# A helical minibinder against a sensor histidine kinase

A tyrosine stands out from the β-sheet of this target, a sensor histidine kinase from Rossellomorea, among hydrophobic and acidic neighbors. A 68-residue minibinder is modelled with two helices across that surface.

Target sequence, possibly one domain of the protein: MIKHYLSFAKPHPAEEVELDVRMEILRTKDIIMPLALQKGVTMDVELIHIHSIKGDSNKLQQVLINVMKNGIEAIESGGSLSVISYDEKEKLFIAFQDTGIGMTYKQVTRLGEPYFSLKGTKGTGLGMMTVYQMVDAMSGKVNVQSKKCHGTTITLSFPSVTG

Starting binder: MPESEFQILFRRLRRVARVIERLGARASPRLRRALRRAIRAFHRFLAGDDDALALLDDAEDERVLRAE

Every structure and binding outcome here comes from computation, with no experiment behind it. Each design is compared with the parent, the best binder so far, and a change is carried forward only where stated.

## Helix 2

Q: Binder F45 only grazes target Q145. What does F45→K do?

A: It is predicted to be beneficial and is kept. K45 has no lasting target contact, but the binder shifts: its N-terminus reaches target C149 and H150, while helix 1 loses contacts with target D44, S82 and Q97. Lysine may suit this peripheral spot, though local contacts do not explain the gain.

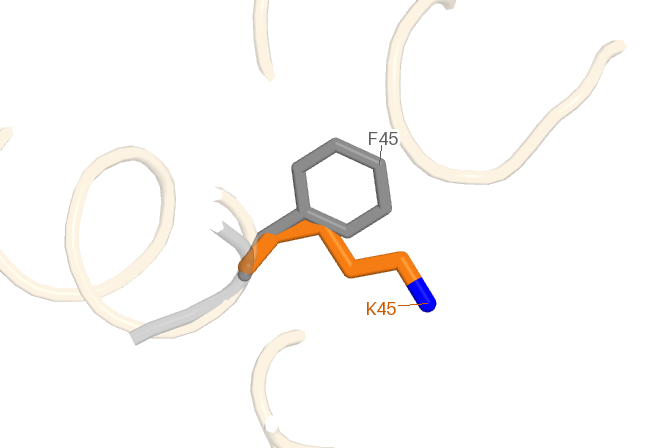
F45→K, with the old binder overlaid on the new pose, the old side chain gray and the new orange; target residues, blue elsewhere, are too distant to appear. Throughout, dashed lines are the polar contacts of just the one model drawn; some don't hold up in repeat predictions, and the text doesn't count them.

Q: Binder I39 rests against target Y86 and E88. How does I39→R fare?

A: This design is expected to be a stronger binder and becomes the parent. R39 retains target Y86, hydrogen-bonds to the D87 backbone and forms a salt bridge with E88. Arginine probably suits both neighbors, offering its stem to the ring and its charge to the acid.

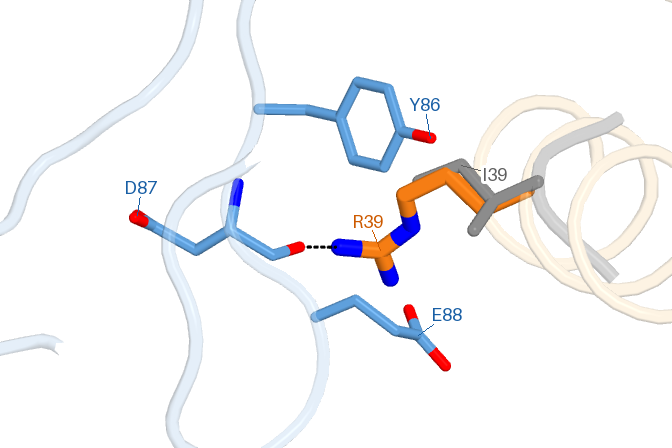
I39→R beside target Y86, D87 and E88.

Q: Binder L35 touches target I48. What follows from L35→K?

A: The predicted effect is strongly negative, and the binder can no longer be placed reliably. A charged group is probably a poor partner for the hydrophobic isoleucine.

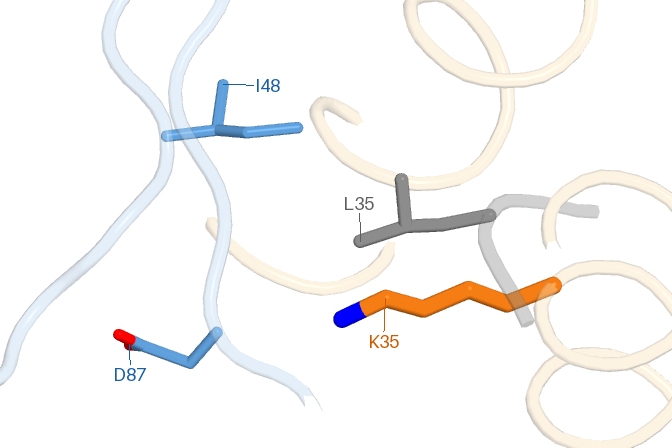
L35→K with target I48 and D87.

## The start of helix 1

Q: Binder Q7 lies against target H150 and hydrogen-bonds to its backbone. What is the effect of Q7→G?

A: It is predicted to be neutral, so Q7 stays. G7 merely brushes target Q97, which suggests that the glutamine's contacts contribute little overall.

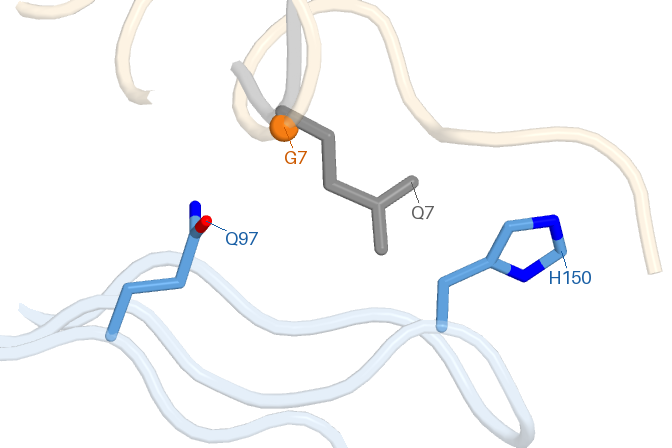
Q7→G near target Q97 and H150.

Q: Binder F6 leans on target Q145. How does F6→Y compare?

A: The design is less likely to bind, by the model. Y6 keeps the contact and adds a hydrogen bond to target Q145, but that may not repay the cost of accommodating a hydroxyl and stripping away its water.

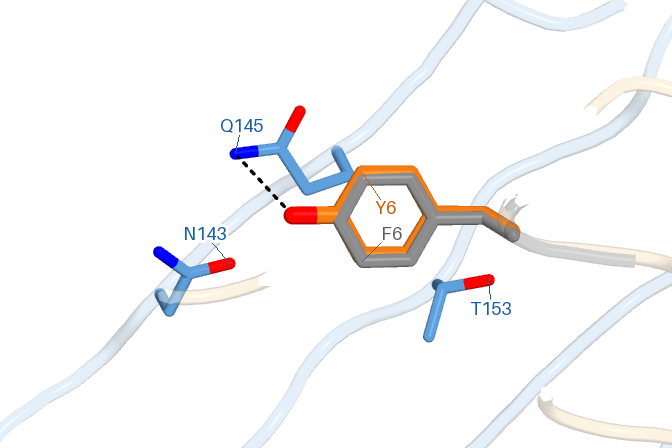
F6→Y with target N143, Q145 and T153.

## The two flanks of the sheet

Q: Binder L46, in helix 2, contacts target T155. What happens with L46→P?

A: The change is computed to be highly unfavorable, and no dependable complex emerges. Proline lacks the backbone NH that helices use for hydrogen bonding, so it may distort this turn as well as remove leucine's reach.

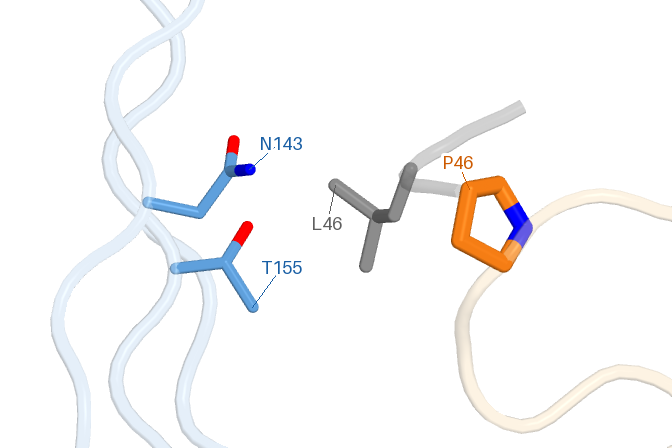
L46→P overlaid on the parent's pose, with target N143 and T155.

Q: Binder A17 sits against target I48. What does A17→I do?

A: A much weaker binder is expected, with no clear docking position. The helix probably lies too close to the sheet here to admit a larger, branched side chain.

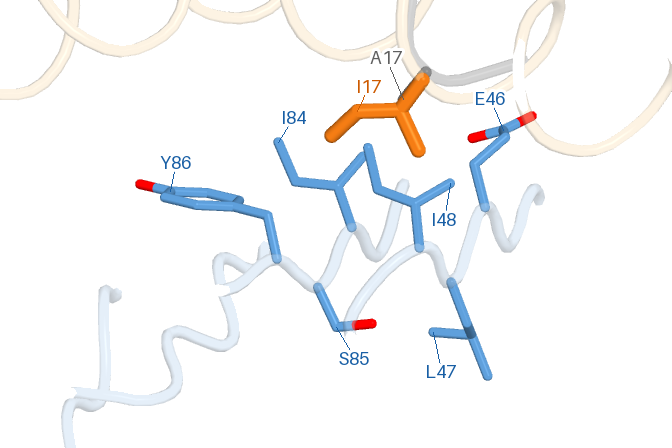
A17→I overlaid on the parent's pose, near target E46, I48, I84 and Y86.

## The N-terminus and helix 1

Q: Binder M1, in the opening loop, touches target H150. How does M1→P fare?

A: The predicted effect is positive, and P1 joins the parent. It contacts both C149 and H150 of the target. Its compact ring may settle there more readily than flexible methionine, and it has no helix to disrupt.

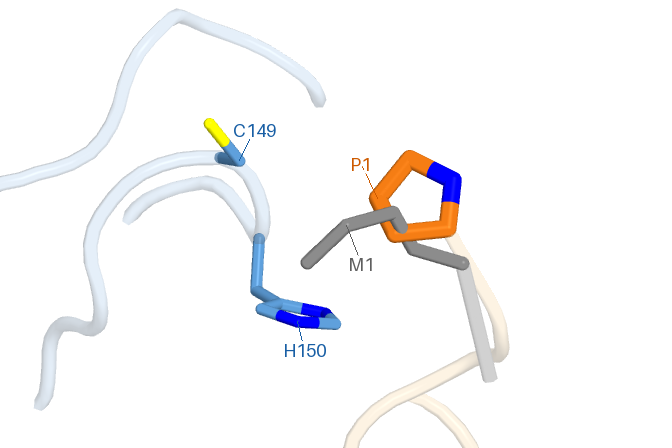
M1→P beside target C149 and H150.

Q: Binder F6 now has a backbone hydrogen bond with target Q97 and still meets Q145. What comes of F6→R?

A: It is predicted to be severely deleterious. The binder's placement becomes uncertain, perhaps because a long, charged side chain is hard to accommodate against this part of the sheet.

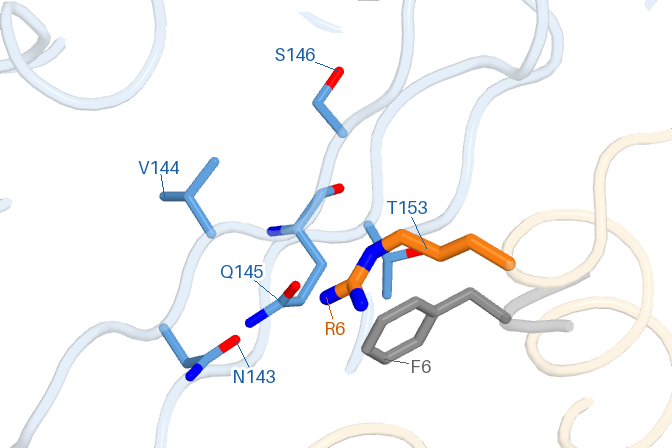
F6→R overlaid on the parent's pose, near target N143, Q145 and T153.

Q: Binder E21 touches target E46 and I48 and hydrogen-bonds to the L47 backbone. What does E21→M do?

A: This change is computed to be unfavorable. M21 lies against target E46 and L47, without the hydrogen bond or the I48 contact. The position may prefer a side chain capable of polar interactions.

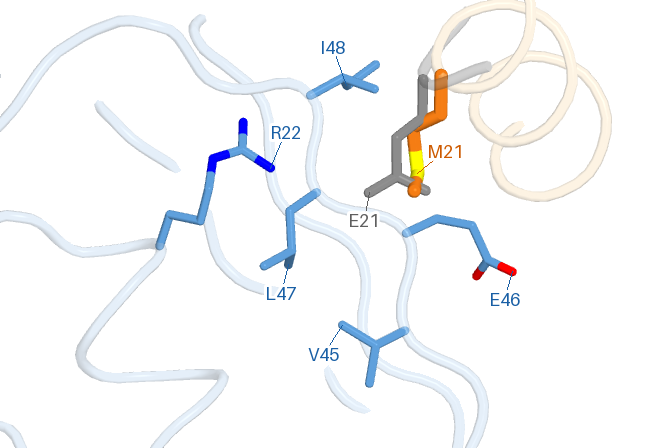
E21→M with target R22, V45, E46, L47 and I48.

Q: The parent retains F6, with its contact to target Q145 and backbone bond to Q97. How does F6→I compare?

A: The design is more likely to bind, by the model, and becomes the parent. I6 contacts target Q145 and T153, while binder L46 gains a backbone hydrogen bond to target N143. A smaller hydrophobic side chain may let both helices seat better.

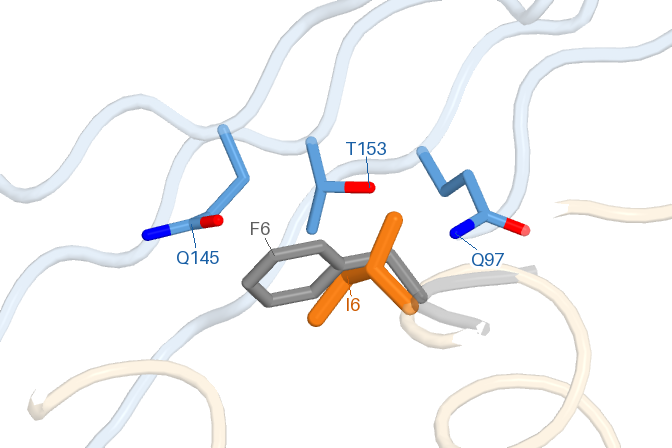
F6→I among target Q97, Q145 and T153.

Q: Binder E21 still meets target E46, I48 and the L47 backbone. What is the effect of E21→R?

A: Predicted binding is about unchanged, and E21 stays. R21 forms a salt bridge with target E46, but binder R14 loses its own. Binder R18 also pairs with target D44, and binder Q7 reaches target Q97. The gains and losses plausibly cancel.

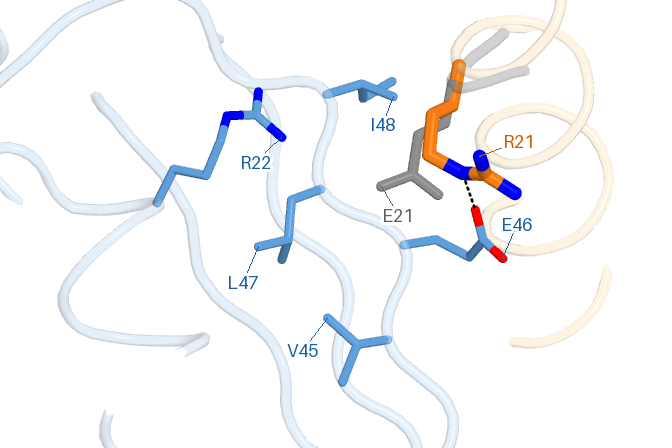
E21→R with target R22, V45, E46, L47 and I48.

## Along helix 2

Q: Binder L46 now rests on target N143 and T155, with a backbone hydrogen bond to N143. What does L46→A do?

A: The predicted effect is sharply negative. A46 makes backbone hydrogen bonds to target N143 and Q145 but loses the packing. Binder F42 comes against target Y86, and binder H43 loses its hydrogen bond to that tyrosine. Backbone bonds apparently cannot replace a side chain that fills the space.

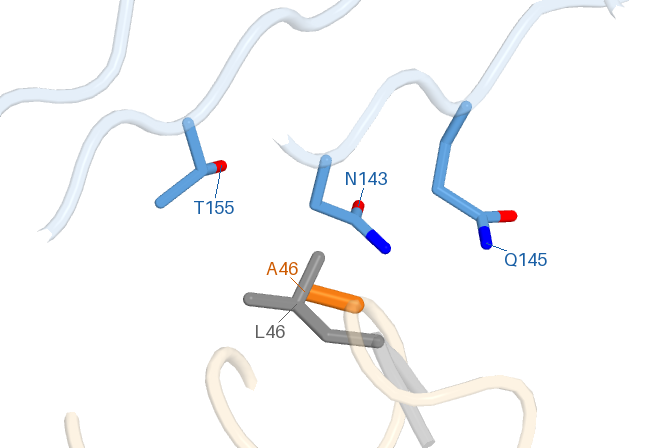
L46→A with target N143, Q145 and T155.

Q: Binder R30 has no persistent contact with the target. How does R30→A fare?

A: It is predicted to be neutral and is not kept. A30 does not engage the target either, which probably explains the indifference.

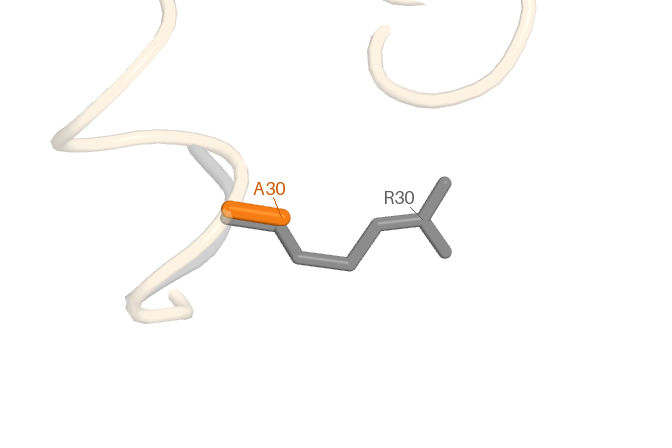
R30→A, with no target residue near enough to show.

Q: With binder L46 against target N143 and T155, what follows from L46→Q?

A: The design is about as likely to bind as the parent, by the model, and L46 stays. Q46 touches both target residues, though the backbone bond to N143 is gone. Glutamine is polar but near leucine in size, suggesting that reach matters more here than hydrophobicity.

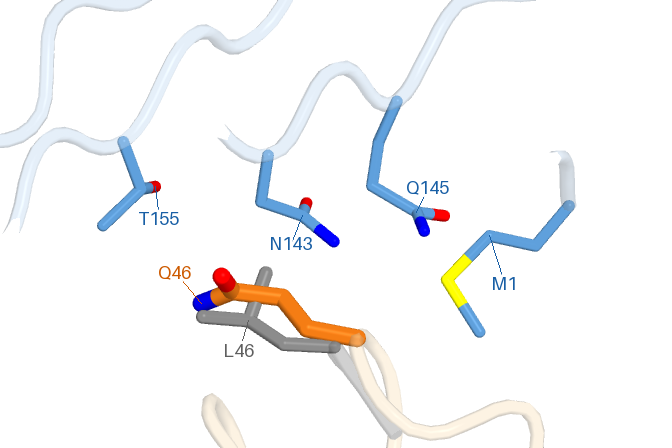
L46→Q with target M1, N143, Q145 and T155.

Q: Starting from the same contacts with target N143 and T155, what does L46→G do?

A: It is computed to be very unfavorable, leaving no trustworthy bound arrangement. Glycine offers no side chain to fill the space and may also loosen the helix.

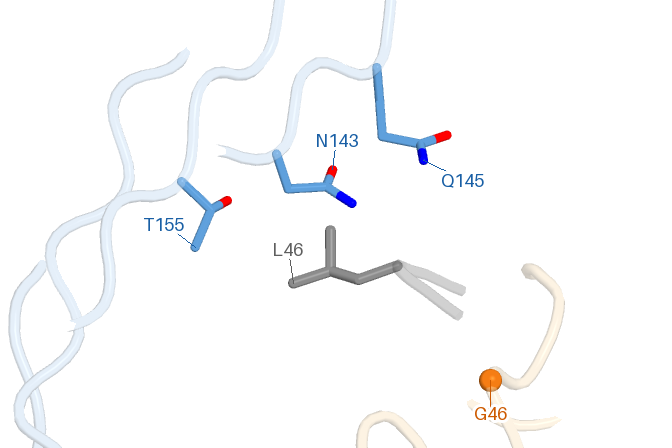
L46→G overlaid on the parent's pose, with target N143, Q145 and T155.

## The middle and edge of the sheet

Q: Binder F42 covers target A95 and T153. How does F42→M compare?

A: This design is expected to be a far weaker binder. M42 meets target I84 instead, and the binder shifts. Helix 1 gains contacts with target Q97, D44 and I48, but binder P2 and S4 lose target H150, and binder I6 loses target Q145. The rigid ring may fill the space above the small alanine in a way methionine cannot.

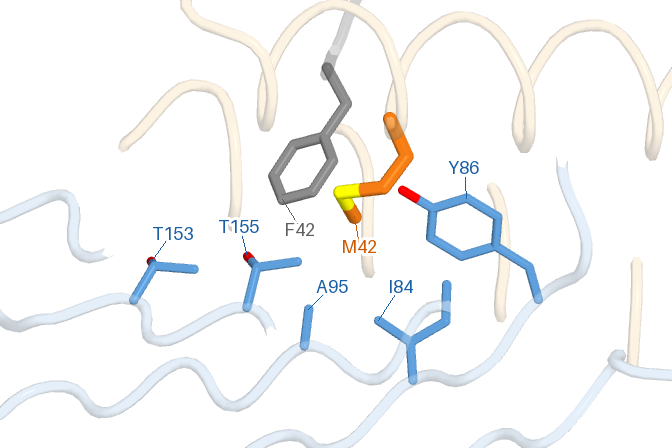
F42→M among target I84, Y86, A95, T153 and T155.

Q: Binder E21 lies by target E46 and I48, bonded to the L47 backbone. What comes of E21→W?

A: It is predicted to be deleterious. W21 spreads across target V45, E46, L47 and I48 but makes no hydrogen bond. As with methionine, packing seems not to replace a polar interaction.

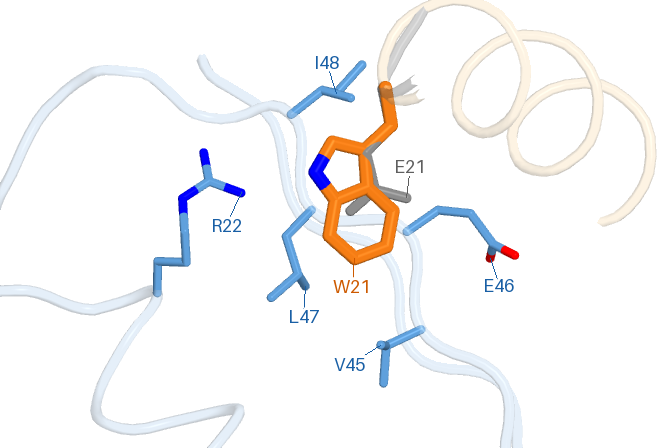
E21→W with target R22, V45, E46, L47 and I48.

## The whole interface

The best design carries M1→P + F6→I + I39→R + F45→K. It is expected to be a far stronger binder than the starting design, and its interface is modelled with confidence.

Final binder: PPESEIQILFRRLRRVARVIERLGARASPRLRRALRRARRAFHRKLAGDDDALALLDDAEDERVLRAE

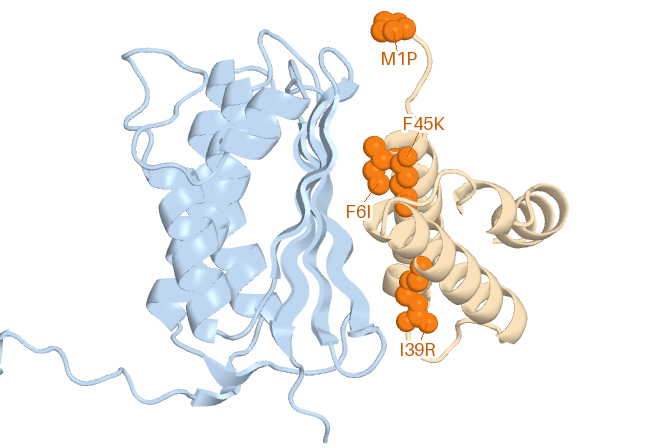
The final complex, with the target pale blue, the binder pale orange and the changed side chains as orange spheres.

The predictions favor a closely fitted hydrophobic center: the ring of binder F42 over target A95 and T153, and small A17 with nonpolar L35 against target I48. At binder position 6, compact isoleucine is preferred to the aromatic and charged alternatives tried. Position 46 appears to need enough side chain to reach target N143 and T155, which leucine and glutamine both supply.

Around that center, they favor binder R39 beside target Y86 and E88, proline at position 1 by target H150, and a polar partner, glutamate or arginine, at position 21. Lysine is preferred to phenylalanine at peripheral position 45. Binder F10 and L13 cover target I84, binder R14 and R18 pair with target acids, and binder H43 bonds to target Y86, though none of these was varied.

The predictions argue against positive charge at binder positions 6 and 35, bulk at 17, hydrophobic replacements at 21, methionine at 42, and proline or very small residues at 46.